Designing a nanobody against a Gemmatimonadota nucleotidyltransferase

The target, a nucleotidyltransferase from a Gemmatimonadota bacterium, or possibly one domain of it: MKAYQEPVDVRTKDGWPTTIHWRKLDYVVTKVLDYWILQSKWWIREEKRVYFEVQCRDGALMTIFKRDGEWVLAKVMD

The starting nanobody: QVQLVETGGGLVQTGGSLRLSCKASGRIRIITYNGWFRQAPGKERDFVAKINGLDDAATYADSVKGRFTISRDNASNMVYLLMNNLKPEDTAVYYCAATRDPYGDSEDPDDMDYWGQGTQVTVSS

Predicted starting complex, target first:
């Protein structure tokens, strides 16, 4: 398991992540394992993150989040 | 592990209304889509409706558009199917279903991960 904080490109269908493009490779999502929304509290740095933990076709587990329209890779476990 | 339990089936006259309920329990945050399917005697299980867990956008089979409404209540972990203007051809066992598949646009019952036990809806002439 490795932690990251790198921009990634993510394709979605109806809001759900379907393909994660990271370091010139495509990771095809096969299952959503968890999702949650983390929002800064009302003391307000109005920063909303939508997190997804996903399983990919080749067995990789990835955690990604969307912040201000940008997708970020947080964690990978293969 | 997700468990689904349907309630609300019964006997109703043509033109009547009925609301089915589906209680979800367990690890329900893994569900990307909820749906309803139905199976008439001697037939395969057919798609009725589905709802996207992120934005509540709904999709319906052509045969029920304008008559049926799928909805969700996150606070109670309930999924509903409101059936208006019921017809005898709506008679079936109705099943609540759920999936973890992010693609979720399949109307194929084989793409669903979890099923309820089913509830009978009978529409009399």
């Amino acid at each position: 398991m490795k932690a990251y904080q790198e921009p990634v490109d993510v394709r979605t269908k109806d809001g759900w992540p379907t393909t994660i493009h990271w370091r010139k490779l495509d990771y095809v999502v096969t299952k959503v394992l968890d999702y949650w929304i983390l929002q800064s509290k009302w003391w307000i740095r109005e920063e909303k993150r939508v997190y997804f933990e996903v399983q990919c076709r080749d067995g990789a587990l990835m955690t990604i989040f969307k912040r201000d329209g940008e997708w970020v890779l947080a964690k990978v476990m293969d | 592990q997700v468990q689904l339990v349907e309630t609300g089936g019964g006997l109703v006259q043509t033109g009547g209304s009925l609301r089915l309920s589906c209680k979800a329990s367990g690890r329900i945050r893994i569900i990307t889509y909820n749906g309803w399917f139905r199976q008439a005697p001697g037939k395969e299980r057919d798609f009725v409706a589905k709802i996207n867990g992120l934005d509540d956008a709904a999709t319906y089979a052509d045969s029920v558009k304008g008559r049926f409404t799928i909805s969700r209540d996150n606070a109670s972990n309930m999924v509903y199917l409101l059936m208006n203007n019921l017809k005898p051809e709506d008679t079936a066992v109705y099943y609540c279903a759920a999936t973890r598949d992010p693609y979720g646009d399949s109307e194929d019952p084989d793409d669903m991960d979890y099923w309820g036990q089913g509830t009978q809806v009978t529409v009399s002439s």

The site consists of the target's strand residues K13, W16, P17, T18, V32, L33, D34, Y35, I37, V50, F52 and E53, with D14, G15 and V29 in loops. The nanobody meets it with its three binding loops, CDR1, CDR2 and CDR3. Numbering is sequential along each chain and follows no antibody scheme.

All structures and effects here are computed predictions, judged at the binding interface, and none is measured. Each trial makes one or more swaps in the reference, the best nanobody so far, beginning with the starting design.

Trial 1. R29->L in CDR1, with N52->F and L54->Q in CDR2, reduces predicted binding. In the reference, R29 forms a salt bridge with target D34, N52 hydrogen-bonds to target W16 and the D14 backbone, and L54 rests against target G15, W16, Y35 and F52. The variant has no reliable placement. Removing polar bonds and putting an amide on an aromatic patch could each contribute.

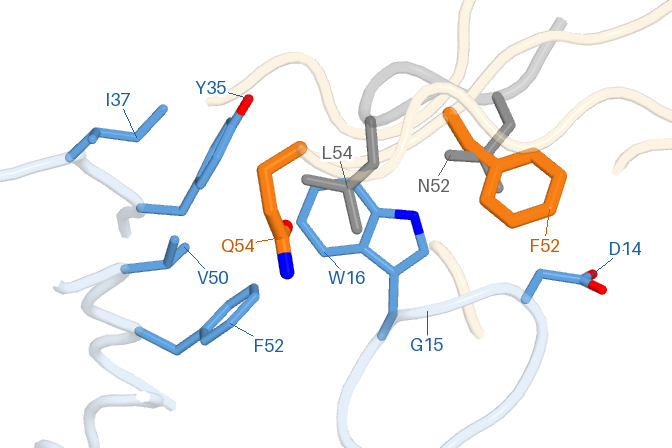
L54->Q and N52->F near target D14, W16, Y35 and F52, with old side chains gray, new ones orange and target residues blue. Throughout, dashed lines are the polar contacts of just the one model drawn; some don't hold up in repeat predictions, and the text doesn't count them.

Trial 2. With T32->V in CDR1 and G53->R and L54->F in CDR2, predicted binding is reduced. The nanobody's T32 lies against target W16 and V32, while G53 only grazes target W16 and Y35. A long arginine may be hard to fit there, but the variant's position is too uncertain to blame any one swap.

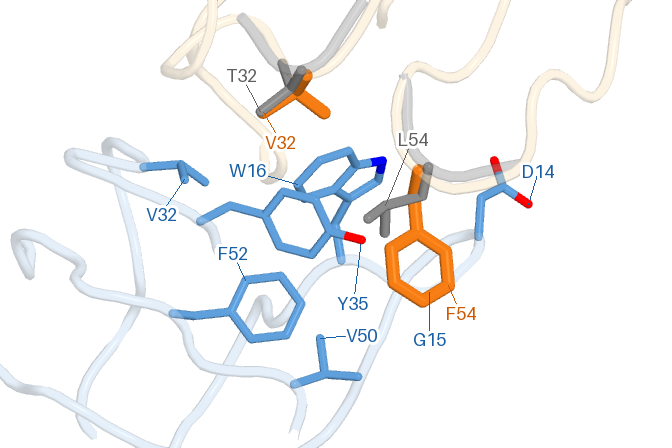
L54->F and T32->V beside target W16, V32, Y35 and F52.

Trial 3. Predicted binding is reduced by I31->V in CDR1, L54->K in CDR2 and Y103->I in CDR3. No dependable complex emerges. I31 has little contact to lose, so the likelier costs are a charge on the nonpolar patch under L54 and the loss of Y103's hydrogen bonds to the target backbone at T18 and V29.

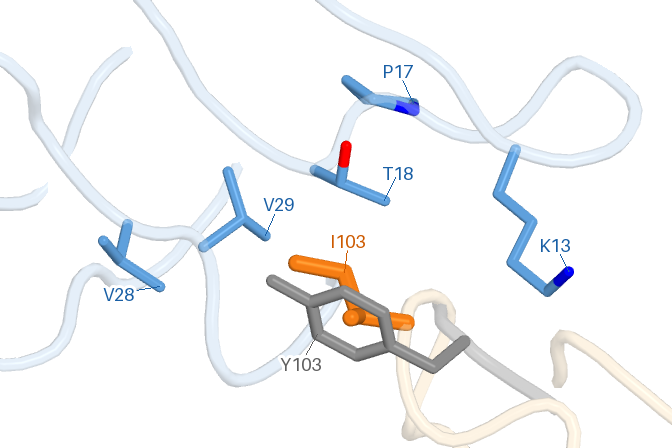
Y103->I near target P17, T18 and V29, with the variant overlaid on the reference pose.

Trial 4. L54->V alone reduces predicted binding and leaves the nanobody's placement uncertain. Valine is hydrophobic like leucine, but shorter and branched closer to the backbone. It probably cannot reach as far across target G15, W16, Y35 and F52, suggesting that size and shape matter here.

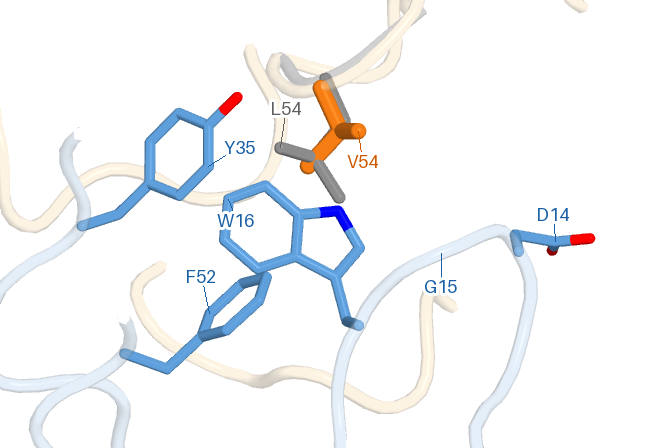
L54->V among target G15, W16, Y35 and F52.

Trial 5. R100->S in CDR3 improves predicted binding. The arginine presses against target K31, bringing like charges together. Serine keeps the backbone hydrogen bond to target V32 and probably relieves that repulsion. Elsewhere, the nanobody's R27 gains a hydrogen bond to the target's L33 backbone, while L54 loses touch with target F52. This variant becomes the reference.

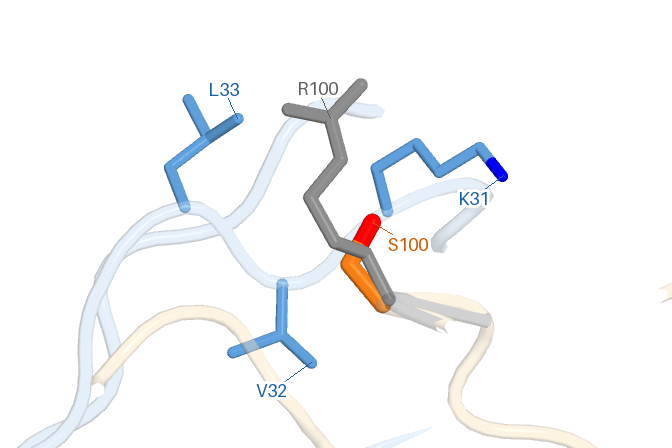
R100->S beside target K31, V32 and L33.

Trial 6. After N52->R, predicted binding is improved, and the swap is kept. Arginine retains the hydrogen bond to the target's D14 backbone and lies against target W16 instead of hydrogen-bonding to it, a common arrangement for arginine and tryptophan. The pose also shifts. Nanobody Y33 now hydrogen-bonds to target W16, the I31 backbone bonds to target Y35, and L54 regains target F52, while R27, I30 and T32 give up contacts around target V32 and L33. The gain may reflect this whole rearrangement.

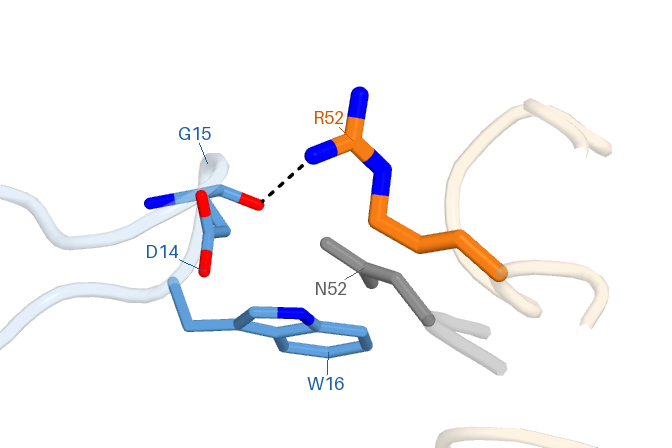
N52->R beside target D14, G15 and W16.

Trial 7. G53->S, with Y103->F and G104->A in CDR3, greatly reduces predicted binding. In the reference, Y103 nestles among target W16, P17, T18, V29 and V32 and hydrogen-bonds to the P17 backbone. Phenylalanine lacks its hydroxyl, and replacing the glycines, which have little or no target contact, may restrict the loops. With no trustworthy pose, these explanations cannot be separated.

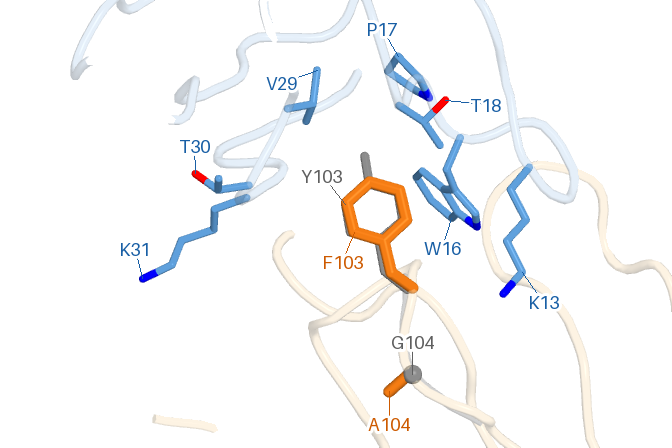
Y103->F and G104->A near target W16, P17, T18 and V29.

Trial 8. A57->S in CDR2 leaves predicted binding essentially unchanged. Neither side chain makes lasting contact with the target, so the added hydroxyl has no evident partner there. The reference keeps alanine.

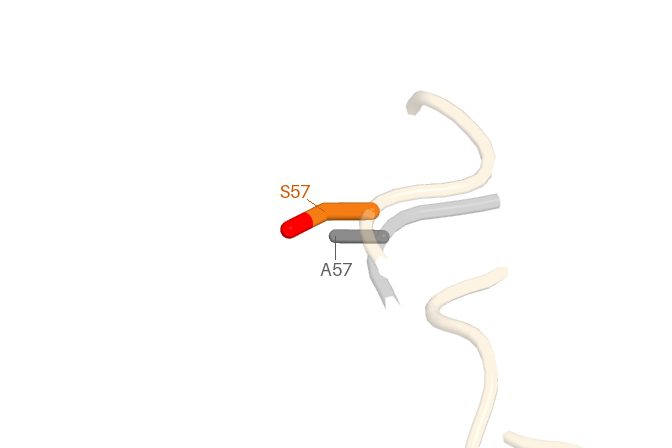
A57->S, with no target residue near enough to draw.

Trial 9. The CDR1 swaps I30->D, I31->V and Y33->F sharply reduce predicted binding, and no convincing pose is found. In the reference, I30 brushes target L33, I31 bonds through its backbone to target Y35, and Y33 both touches and hydrogen-bonds to target W16. Losing the tyrosine hydroxyl may matter, as may placing an acid in the neighbourhood of target D34.

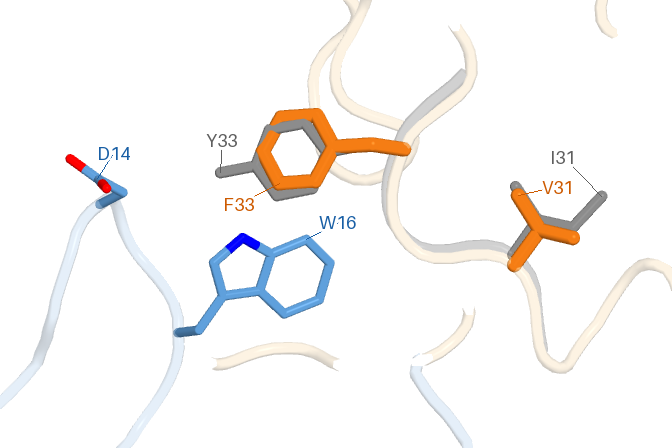
Y33->F and I31->V near target D14 and W16, with the variant overlaid on the reference pose.

Trial 10. For R29->H, G53->S and G104->S together, predicted binding is reduced. Histidine only skims target D34 and Y35, where arginine makes a salt bridge with D34. S53 adds a hydrogen bond to target Y35, and position 104 still has no stable contact. The new bond may not repay the lost charge pair and the glycines' flexibility.

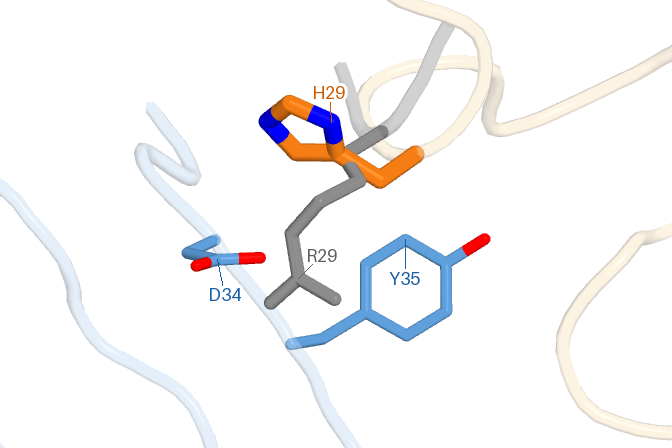
R29->H near target D34 and Y35.

Trial 11. Y103->Q by itself greatly reduces predicted binding. The nanobody can no longer be placed with confidence. Glutamine can form hydrogen bonds, but it has no broad ring to lay against target W16, P17, T18, V29 and V32. Polarity alone appears to be a poor substitute for tyrosine.

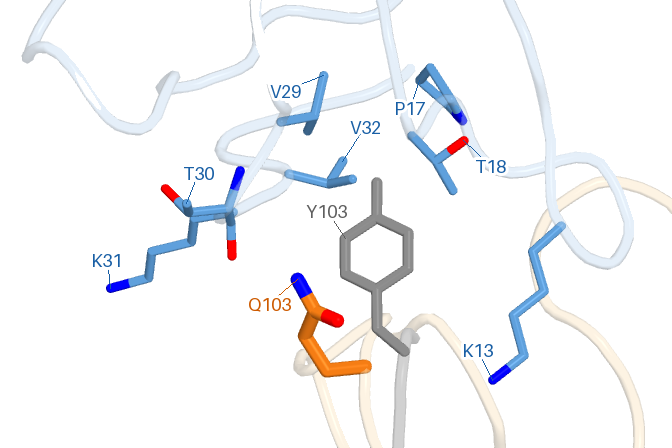
Y103->Q near target P17, T18, V29 and V32, with the variant overlaid on the reference pose.

Trial 12. Combining T32->A and N34->T in CDR1 with L54->F improves predicted binding. F54 keeps the leucine's contacts and also reaches target V50. A32 still touches target W16, and position 34 stays out of contact. Nanobody I30 now settles against target V32 and Y35, and the G53 backbone hydrogen-bonds to Y35. Fuller coverage of the aromatic patch is a plausible cause, but L54->F also appears in trial 2 with the opposite result, so credit belongs to the combination. All three swaps enter the reference.

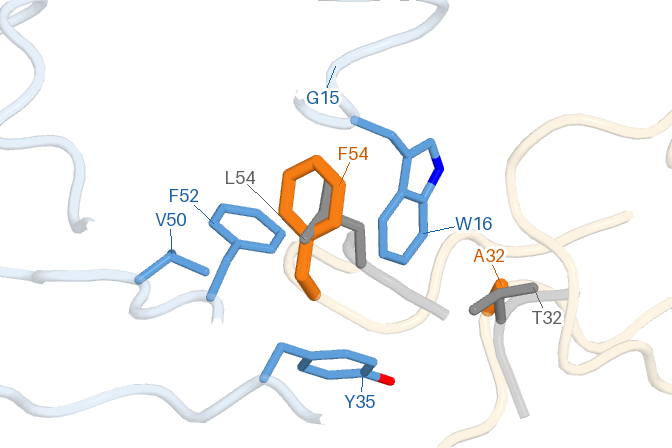
L54->F and T32->A beside target W16, Y35, V50 and F52.

Trial 13. Predicted binding is reduced by G53->Y. The new ring leans on target Y35, but the backbone hydrogen bond to that residue disappears, and nanobody I30 loses target V32. A bulky side chain seems to prevent the close approach that glycine allows.

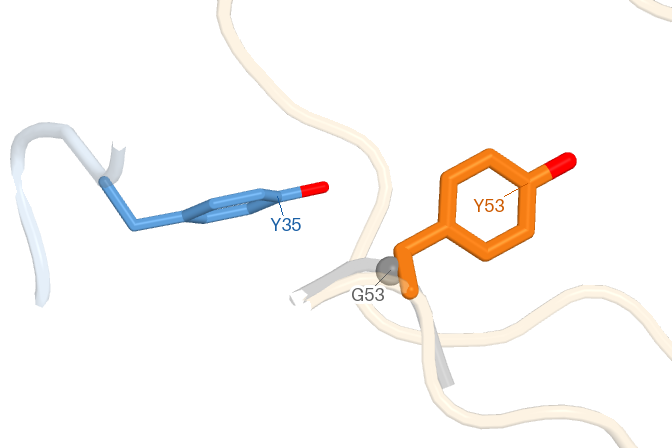
G53->Y next to target Y35.

Trial 14. With R29->N, I30->R and Y103->K, predicted binding is greatly reduced. R29, which by now hydrogen-bonds to the target's L33 backbone, gives way to an asparagine that hardly reaches target D34 and Y35. R30 trades nonpolar contact with target V32 and Y35 for a position near the like-charged target K31. K103 touches target T30 and bonds to the V29 and T30 backbone, but loses the tyrosine's broad contact. Each could contribute.

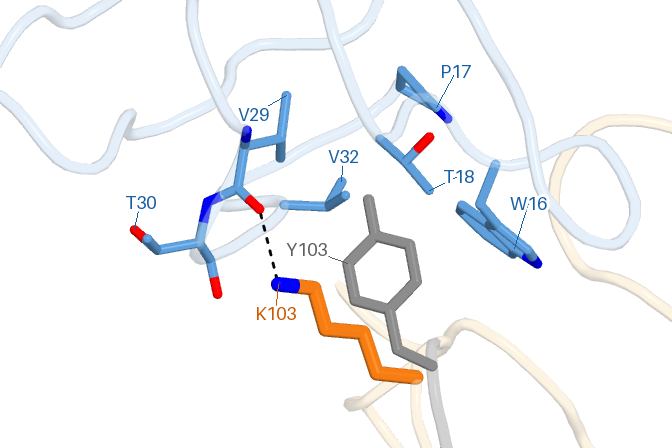
Y103->K near target W16, P17, V29 and T30.

Trial 15. G53->L, F54->L and S100->Y together reduce predicted binding. L53 loses the backbone bond to target Y35, L54 falls short of target V50, and position 100 has no lasting contact before or after. Nanobody I30 also leaves target V32 and Y35, and Y103 loses a backbone bond to target K13. Gains elsewhere, including a restored salt bridge from R29 to target D34, apparently do not offset the looser packing.

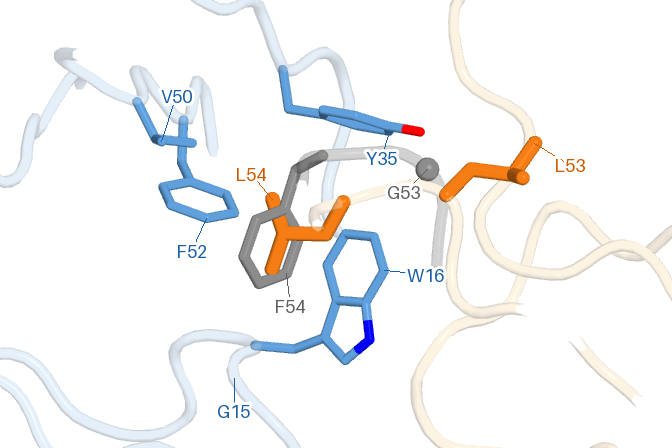
F54->L and G53->L beside target W16, Y35, V50 and F52.

Trial 16. Predicted binding is much reduced after I30->L, Y33->F and F54->L. L30 touches target D34 instead of V32 and Y35. F33 lies against target D14 and W16 without the hydrogen bond, and L54 misses target V50. The bond from G53 to target Y35 also goes, although R29 again pairs with target D34. Swaps that look conservative can together disturb a close fit.

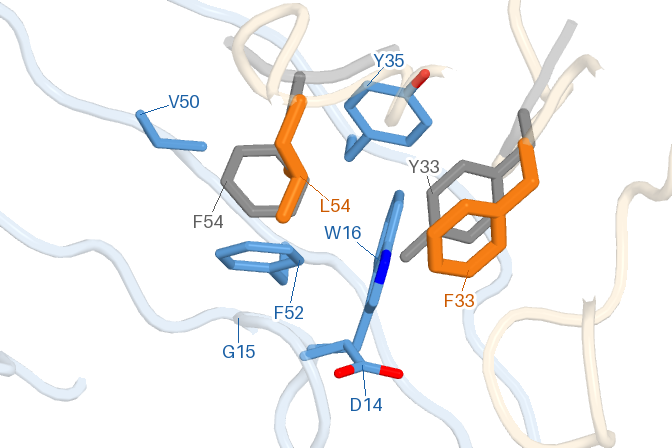
F54->L and Y33->F beside target D14, W16, Y35 and V50.

Trial 17. R29->Y, R52->K and F54->T sharply reduce predicted binding and yield no reliable pose. They alter the residues that hold the target's L33 backbone, its D14 backbone and W16, and its aromatic patch. Lysine keeps arginine's charge but lacks its flat end group, and threonine is far smaller than phenylalanine. Their separate costs are unknown.

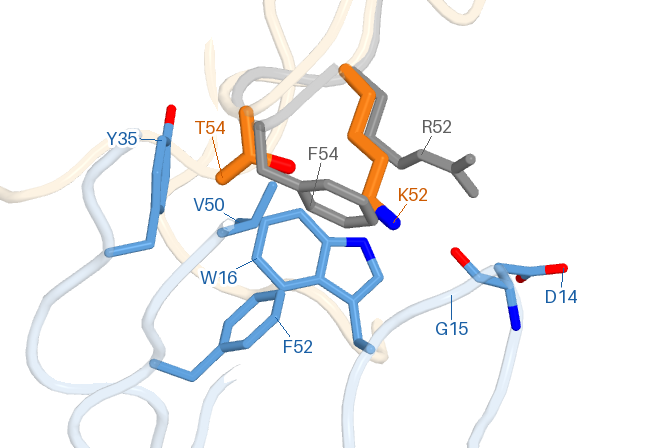
F54->T and R52->K near target D14, W16, Y35 and F52, with the variant overlaid on the reference pose.

Trial 18. With F54->S alone, predicted binding is greatly reduced and the placement becomes uncertain. A small polar side chain presumably leaves bare much of the surface that phenylalanine covers on target G15, W16, Y35, V50 and F52.

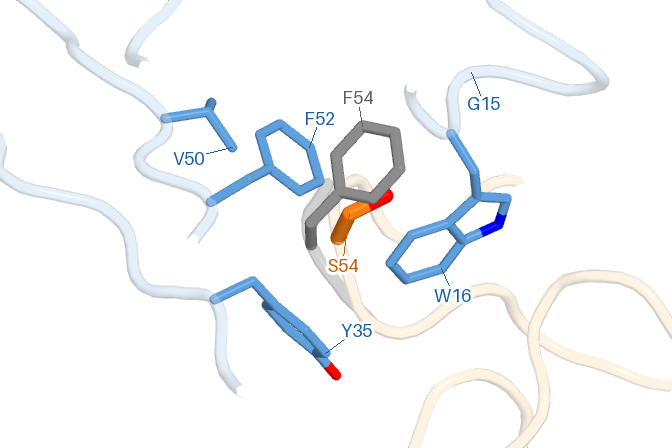
F54->S among target G15, W16, Y35, V50 and F52.

Trial 19. F54->D greatly reduces predicted binding, again without a dependable pose. Aspartate removes the ring and offers a charge to a largely nonpolar surface, where shedding its water would be costly. Since uncharged serine also fares badly, lost packing may be explanation enough.

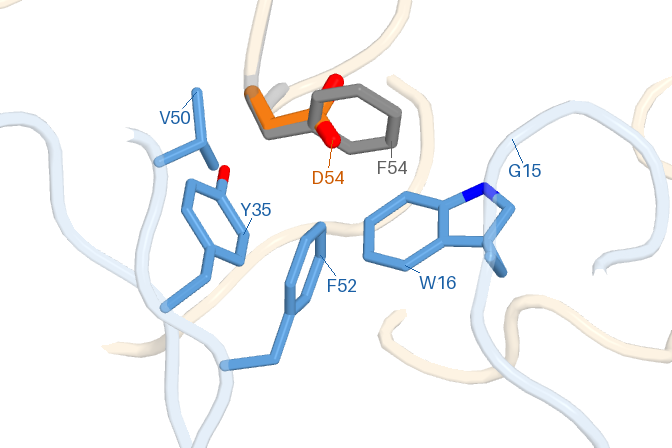
F54->D near target W16, Y35, V50 and F52, with the variant overlaid on the reference pose.

The best design overall comes from trial 12 and carries T32->A, N34->T, N52->R, L54->F and R100->S. Its predicted binding is greatly improved over the start, with moderate confidence in the modelled interface.

Its sequence: QVQLVETGGGLVQTGGSLRLSCKASGRIRIIAYTGWFRQAPGKERDFVAKIRGFDDAATYADSVKGRFTISRDNASNMVYLLMNNLKPEDTAVYYCAATSDPYGDSEDPDDMDYWGQGTQVTVSS

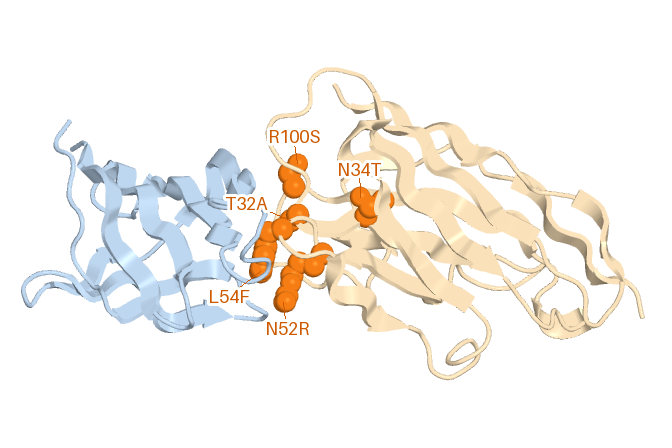
The final complex, with the target pale blue, the nanobody pale orange and side chains that differ from the start as orange spheres.

The predictions favor a binder that surrounds target W16 and covers the nonpolar surfaces on either side. Nanobody position 54 wants a large hydrophobic side chain against target G15, W16, Y35, V50 and F52, with phenylalanine in the best design. Position 103 favors tyrosine, which combines ring packing with hydrogen bonding along the target's W16 to T18 stretch and reaches V29 and V32. Arginine at 52 suits target W16 and the D14 backbone, and glycine at 53 lets the backbone approach target Y35. Nanobody R29, I30, I31, A32, Y33 and P102 complete the interface, though their individual roles are untested.

The predictions argue against short, polar or charged residues at 54, bulk at 53, loss of the tyrosine at 103, and positive charge near target K31, where a small neutral residue at 100 does better. They also suggest that a new salt bridge or hydrogen bond may not repay a loss of close packing.